Side-chain swaps in a minibinder against a Nocardia DUF3558 protein

Our target was a DUF3558 domain-containing protein from Nocardia.

The target sequence, possibly a single domain: MTQAARPTLTDAKLQPPQQDNKYTQTTGRPKVVFDPCTWISDADIESVGFRPGSRKRGDDLIAEYTFLTCDFRTPDSAMSLGLDSGNITWEEDLQKNGRVLEPTTVNGRQAGLIRGEQGDESLCRVHLRTKVGVVFVRTHSLGLGRSQNLDPCANIMEIASVVEKSIGKEN

The starting minibinder: DRERRDDSRAKASRLRELFWYFLQDGPVSEDTLRHALSALERALGDDGFNNRAFRIMKRELKRLLRRRRR

The predicted pose of the binder on its target:
């Protein structure tokens, strides 16, 4: 049986850049498939507390390795959500983060939770393993959120679950 | 303003995570370094909230670019 095509957002200003340049053509890395800025619906973003109208493509990095990016904010801007989808392998990510990564699963997908970073408790991350590499889910308590002592990790597993469903089990 | 400073903080956090792969294992393409440096320069145009950390990363990227010149 053939699965139906995955619906994605078609707004021209949201589309990812081309993943071709002289370095991507020679790296041997597969191209990034999951684009966080067009594959996750407004309804899914809203379901985890972020404002769909805040959706904004980040600064994509496209060279020997690639990260496609997307950003969202809560309605009061107390928290931001950043999504990075890349073709750094899971093993490469473990070389950097293995000492601080708490192994877990998200909807059966291999994952890891990382609380804080380098003395900064205002962010939280879930790293999801994909066939081509990784997806990073990052939450950051912003100025208002920090003044309210919001825990950036409080909802991150629910957010990651929604993101994982948009990645799809074939990726 | 507050929204711009918050954007700068979020960008700095992302750039610190993504840049580590450039610095960890030796050579990274010139295009990647130039793209990263351009992103850092755009971020430094915000207020100076994370200016010192950005300056350090900018210095390291420029050092890597110099090593690639022949």
């Amino acid at each position: 049986m053939t699965q139906a095509a995955r619906p994605t957002l078609t707004d021209a200003k949201l589309q990812p850049p081309q993943q071709d340049n002289k370095y991507t053509q020679t790296t041997g890395r597969p191209k990034v498939v999951f684009d966080p800025c067009t594959w996750i619906s407004d309804a899914d973003i809203e379901s985890v507390g972020f404002r769909p109208g805040s959706r904004k493509r980040g600064d994509d990095l496209i060279a020997e390795y690639t990260f496609l990016t997307c950003d969202f904010r809560t309605p009061d801007s107390a928290m931001s959500l950043g999504l990075d989808s890349g073709n750094i392998t899971w093993e490469e990510d473990l070389q950097k983060n293995g000492r601080v990564l708490e192994p877990t699963t998200v909807n059966g997908r291999q994952a890891g939770l990382i609380r804080g970073e380098q003395g900064d408790e205002s962010l939280c991350r879930v790293h999801l393993r994909t066939k081509v590499g990784v997806v990073f889910v990052r939450t950051h308590s912003l100025g208002l959120g920090r003044s309210q002592n919001l825990d950036p990790c409080a909802n991150i597993m629910e957010i990651a679950s929604v993101v994982e469903k948009s990645i799809g089990k074939e990726n | 303003d507050r929204e711009r400073r918050d954007d700068s903080r979020a960008k700095a956090s992302r750039l610190r995570e993504l840049f580590w792969y450039f610095l960890q294992d030796g050579p990274v393409s010139e295009d990647t370094l130039r793209h990263a440096l351009s992103a850092l320069e755009r971020a430094l145009g915000d207020d100076g909230f994370n200016n010192r950390a950005f300056r350090i990363m900018k210095r390291e990227l420029k050092r890597l670019l110099r090593r690639r010149r022949r």

Every structure and every effect on binding described here came from computation, with no experiment behind it.

The first design combined K11T, L18E, D31N and R42H, and modeling suggested that it loosened binding relative to the start. It could not be placed reliably on the target, so only the old contacts were known. Binder K11 and R42 had formed salt bridges with target D59, D31 had rested against target Y23, and L18 against target F67 and F136. A negative charge beside those two rings may have been costly, but no swap was tested alone.

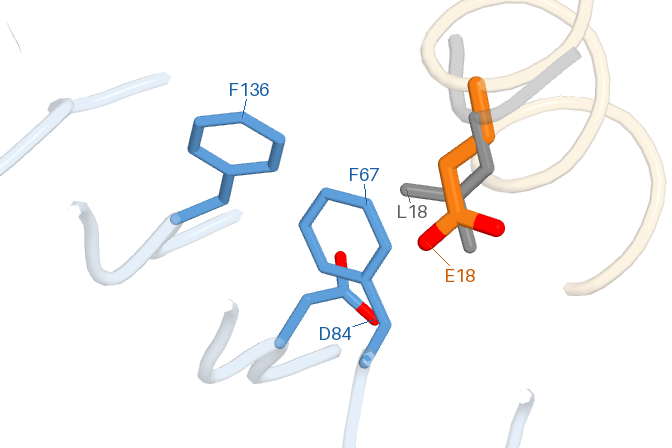
Binder swap L18E near target F67, D84 and F136, with the old side chain gray, the new one orange and target residues blue. Dashes in these pictures mark polar contacts in a single prediction; the text goes by what most predictions agree on, which may be fewer bonds.

Next came E3P with Q24S, which seemed not to matter for predicted binding. Binder E3, in the first helix, had only grazed target R73, and proline made no lasting contact. Position 24, in the binder's loop, engaged the target with neither side chain. Ties, like losses, were not carried forward.

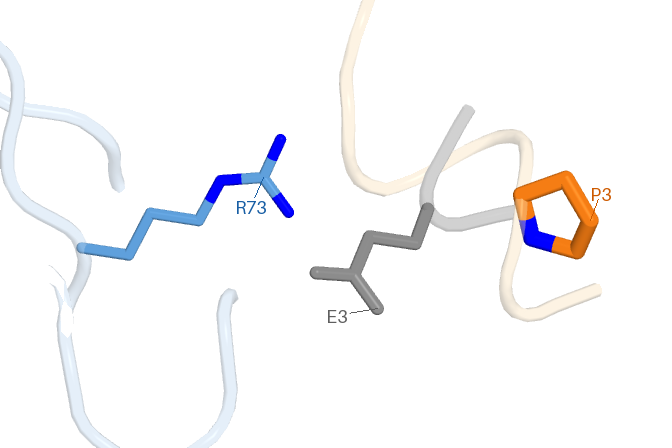
Binder swap E3P near target R73.

The T32W variant was predicted to bind about as well as the parent sequence. In the binder's second helix, threonine had lain against target L61 and A63. Tryptophan also reached target E64, but binder F22 lost touch with target L61, so the extra bulk may simply have traded contacts.

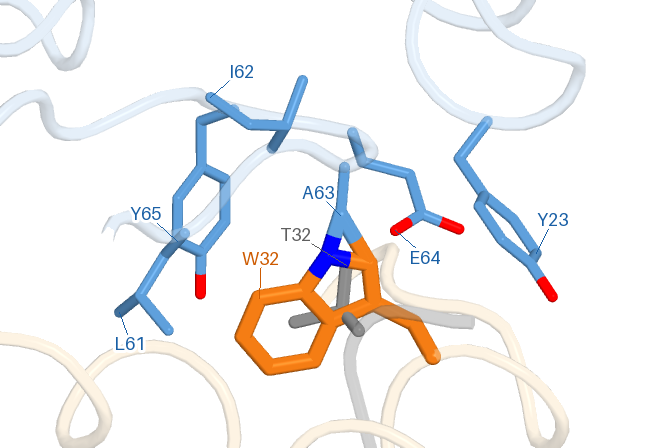
Binder swap T32W with target Y23 and the stretch from L61 to Y65.

With E30R, computed binding came out about equal to the parent's. This second-helix glutamate had only brushed target Y23, and arginine found no steady partner, which probably explains why even reversing the charge went unnoticed.

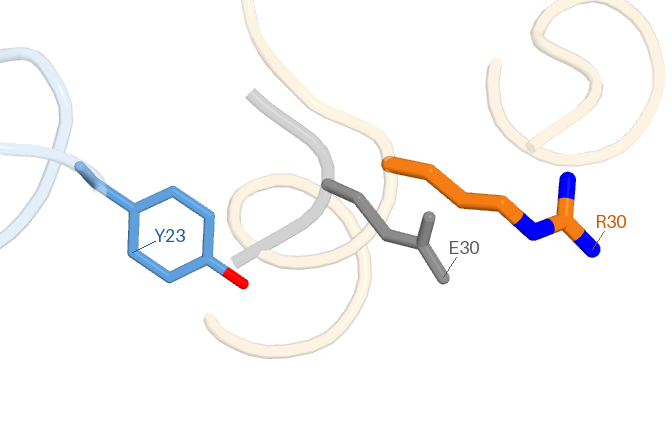
Binder swap E30R near target Y23.

When the binder took on L18N and H35W, its complex was predicted to form more readily. In the first helix, asparagine 18 gave up leucine's contact with target F136, stayed against F67 and gained a hydrogen bond to target D84. An amide can donate such a bond to aspartate, whereas the glutamate tried earlier would tend to repel it. In the second helix, tryptophan 35 covered target L61, as histidine had, with a broader nonpolar face. Either swap could have supplied the gain, and both entered the parent sequence.

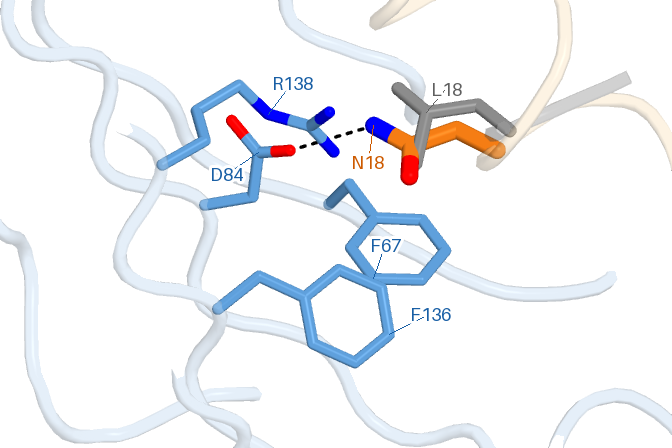
Binder swap L18N among target F67, D84, F136 and R138.

The modeled complex suggested that W20Y with F22Y left binding unchanged from this new parent. Both positions lay late in the first helix. Tyrosine 20 lost the contact tryptophan had made with target K96, while tyrosine 22 kept target Y65 but let go of L61. Apparently those contacts were dispensable here.

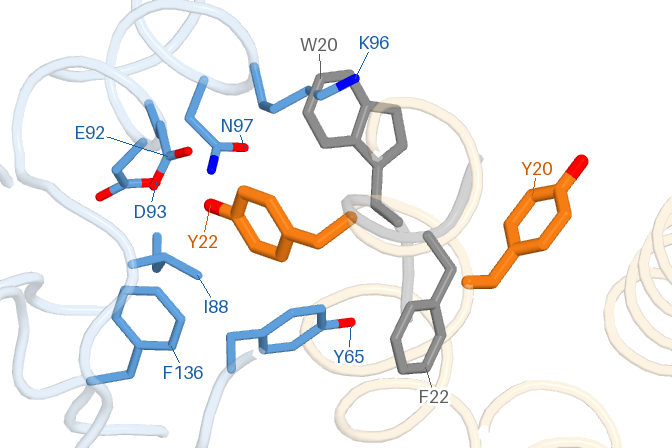
Binder swaps F22Y and W20Y with target residues including Y65 and K96.

The combination of D7S, N18S, S29E and D31N seemed to hurt predicted binding severely, though its modeled placement was too uncertain to show new contacts. In the parent, binder D7 had paired with target R73, D31 with target K22, and N18 with target D84, while the loop's S29 had hydrogen-bonded to target E64. Removing two complementary charges, shortening residue 18 and putting an acid beside E64 were all plausible costs.

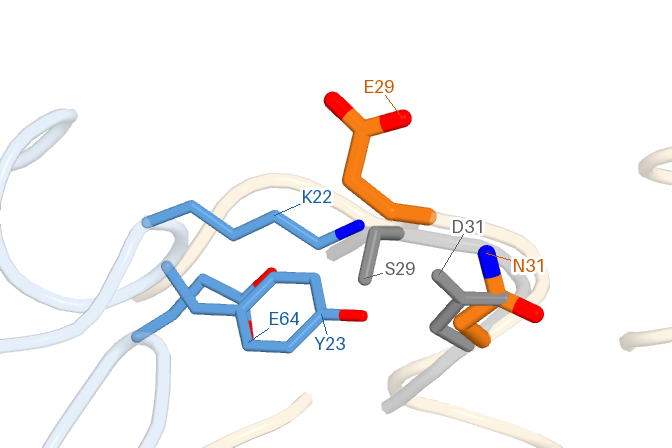
Binder swaps D31N and S29E, overlaid on the parent's pose, near target K22, Y23 and E64.

The T32N variant was expected to bind about as well as the parent. Asparagine kept threonine's contacts with target A63 and E64, and added packing against target Y23 and a hydrogen bond to the E64 backbone. Meanwhile, binder S29 lost contacts with Y23 and E64, perhaps canceling the gain.

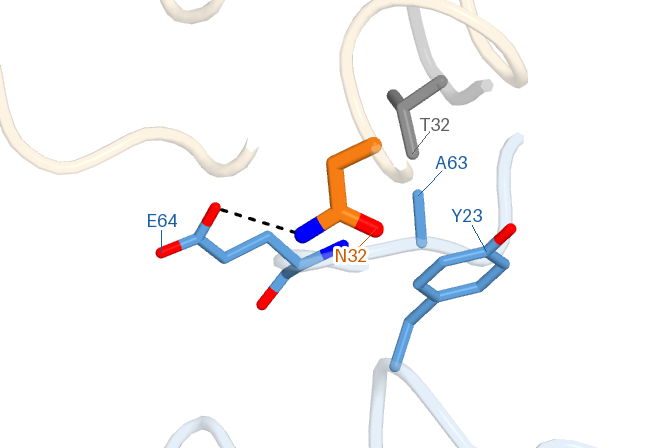
Binder swap T32N near target Y23, A63 and E64.

With D7E and F22I, computed binding came out weaker than for the parent. Glutamate 7 kept the negative charge yet lost the salt bridge to target R73, a reminder that length matters for an ion pair too. Isoleucine 22 made a backbone hydrogen bond to target Y65 but lost the ring's packing against L61 and Y65. Either loss might have been responsible.

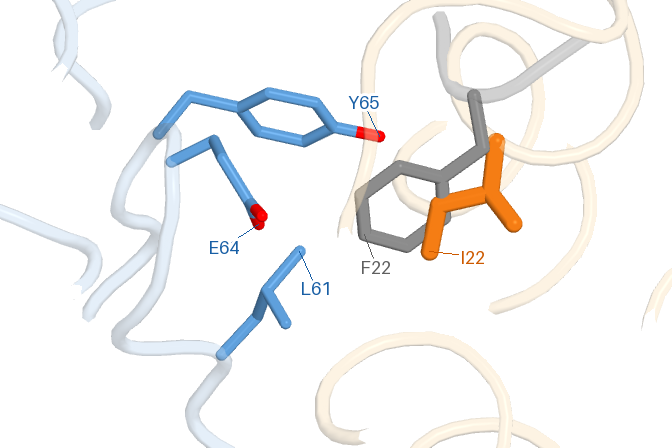
Binder swap F22I near target L61, E64 and Y65.

When the binder received R2Q, A10V, Y21F and F22Y, the complex was predicted to form more readily. Along the first helix, position 2 still only grazed target G143, and position 22 still lay against target L61 and Y65. Valine 10 settled onto target H140, which alanine had hardly reached. Phenylalanine 21 gave up a hydrogen bond to target D93 and contact with E92, kept target Y65 and I88, and added packing against F67, D93 and K96. Nearby, binder E17 gained a salt bridge to target R138. Closer packing at positions 10 and 21 was a reasonable explanation, though neither was isolated. All four swaps joined the parent sequence.

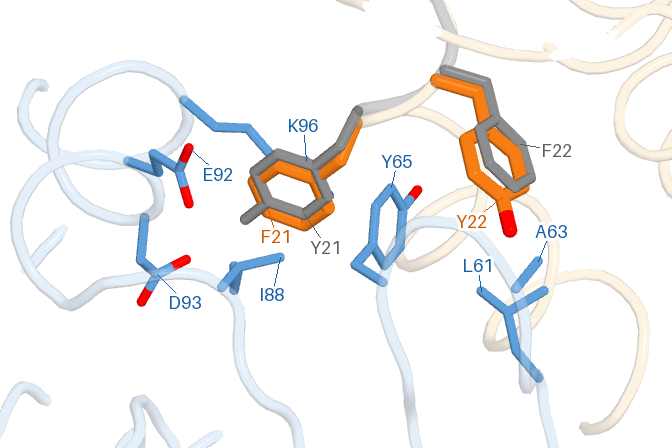
Binder swaps Y21F and F22Y with target residues including L61, Y65, I88, D93 and K96.

T32N then came up again, and the modeled complex suggested that on this parent it loosened binding. Asparagine kept a hydrogen bond to target E64 but lost threonine's contact with A63. Farther away, binder E17 lost its bridge to target R138, and F21 came off target K96. The cost of a once-harmless swap therefore seemed to depend on the surrounding sequence.

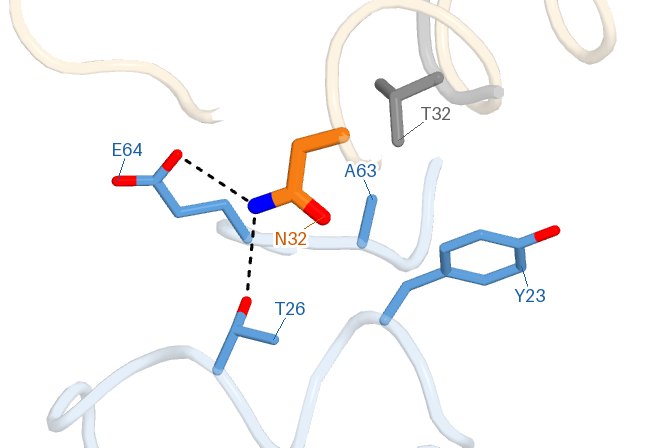
Binder swap T32N near target Y23, T26, A63 and E64.

A design carrying D7S, W20Y, D31A and T32N seemed to hurt predicted binding. Serine 7 reduced the salt bridge with target R73 to a hydrogen bond, and tyrosine 20 again let go of target K96. Alanine 31 still touched target Y23 but lost aspartate's hydrogen bond to it and the bridge to target K22. Asparagine 32 gained packing against target Y23 and E64, yet that swap had already been unfavorable alone, so the lost salt bridges could not be singled out.

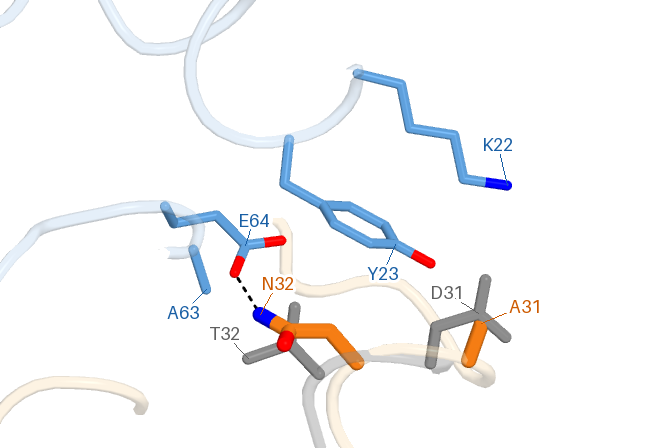
Binder swaps T32N and D31A near target K22, Y23, A63 and E64.

The Y22V variant was predicted to bind worse than the parent. Valine kept contact with target Y65 but not L61, and binder E17 and D31 lost their bridges to target R138 and K22. An earlier design with tyrosine here had lost L61 without penalty, so that contact was probably not the whole story. Valine and isoleucine both lack a ring and branch close to the backbone, which may suit this helical position poorly.

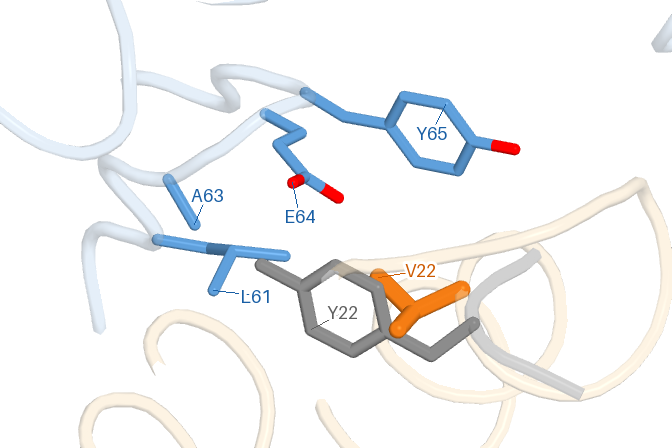
Binder swap Y22V near target L61, A63, E64 and Y65.

With K11R, computed binding came out stronger than for the parent. In the middle of the first helix, lysine had by now merely rested against target D59, whereas arginine formed a salt bridge with it. Binder V28 also gained contact with target E64. Lysine's bridge had vanished in earlier designs at no evident cost, so arginine's longer reach and forked tip may have made a more useful pairing. The swap was kept.

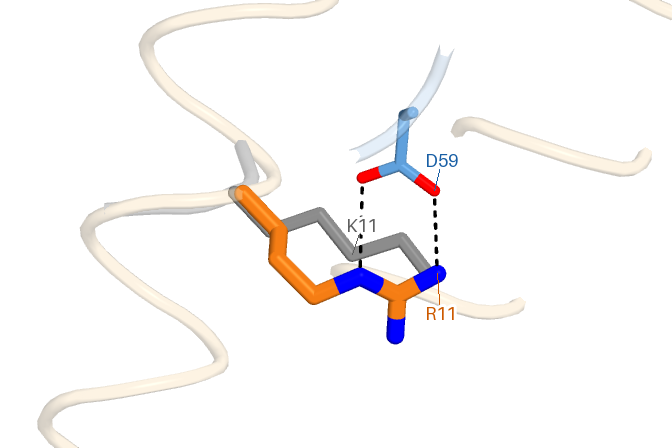
Binder swap K11R beside target D59.

When the binder underwent D1S, its complex was predicted to form far less readily. Neither residue at the binder's N-terminus made steady contact with the target. Elsewhere, binder N18 lost a hydrogen bond to target Y65, Y22 gained one, and V28 left target E64. These small shifts did not explain so large a drop.

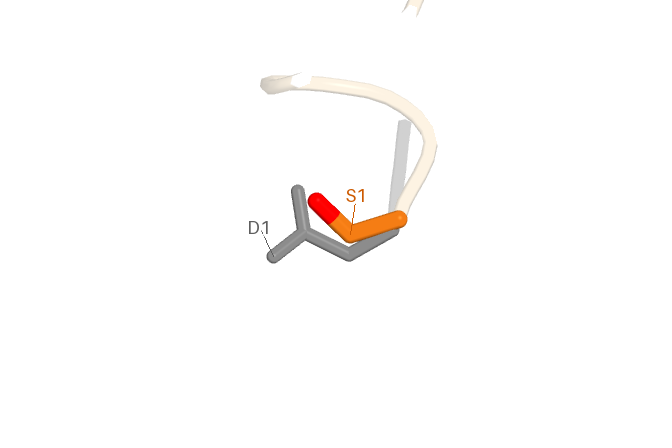
Binder swap D1S, with no target residue near enough to be drawn.

The modeled complex suggested that R9N, F19Y, F21W and V28Q together loosened binding greatly. Asparagine 9 lost arginine's salt bridge to target D120 and its hydrogen bond to S122, while position 19 stayed against target L61. Tryptophan 21 kept target Y65 and I88 and reached E92, but lost F67, D93, K96 and F136, perhaps because it was too bulky to sit as phenylalanine had. Glutamine 28 left target E64, and binder E17 again lost its bridge to target R138. The blame could not be assigned to any one swap.

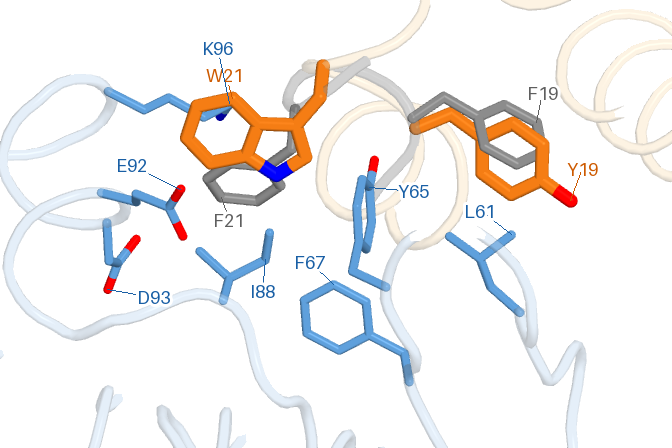
Binder swaps F21W and F19Y with target residues including L61, Y65, F67, I88 and K96.

The best design overall was therefore the one that added K11R to R2Q, A10V, L18N, Y21F, F22Y and H35W. It was predicted to bind far better than the start, with a confidently modeled interface.

Its sequence: DQERRDDSRVRASRLRENFWFYLQDGPVSEDTLRWALSALERALGDDGFNNRAFRIMKRELKRLLRRRRR

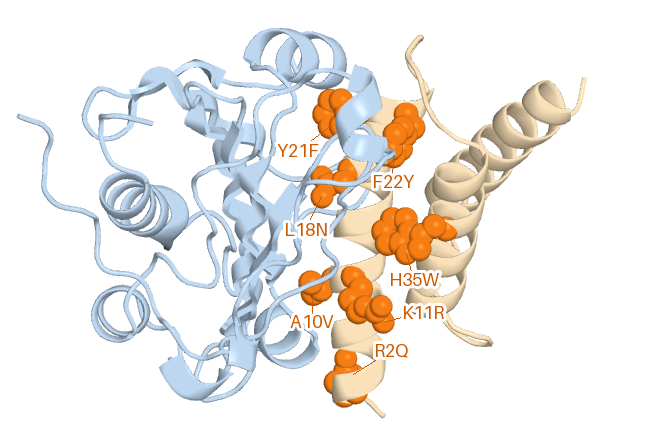
The whole final complex, with the target pale blue, the binder pale orange and side chains that differ from the start as orange spheres.

So what did this target want from a binder? The predictions favored a first helix that matched the target's scattered charges: binder D7 with target R73, R9 with D120, R11 with D59, R14 with D71 and D84, R16 with E117, and E17 with R125 and R138. Of these, only arginine 11 was tested alone. Between the charges, the favored design placed valine 10 against target H140, a neutral amide at 18 by target F67 and D84, and phenylalanine 21 among target Y65, F67, I88 and F136. Aromatic rings at binder positions 19, 22 and 35 covered target L61, while binder S29 and T32 hydrogen-bonded to target E64, and D31 paired with target K22.

Single swaps argued against valine at binder position 22, asparagine at 32 in the later parent and, for unclear reasons, serine at 1. Less directly, grouped swaps argued against acids at 18 or 29, tryptophan at 21, and replacing D7, R9 or D31. Overall, the predictions favored complementary charges of suitable length, alongside aromatic rings sized to the target's nonpolar patches.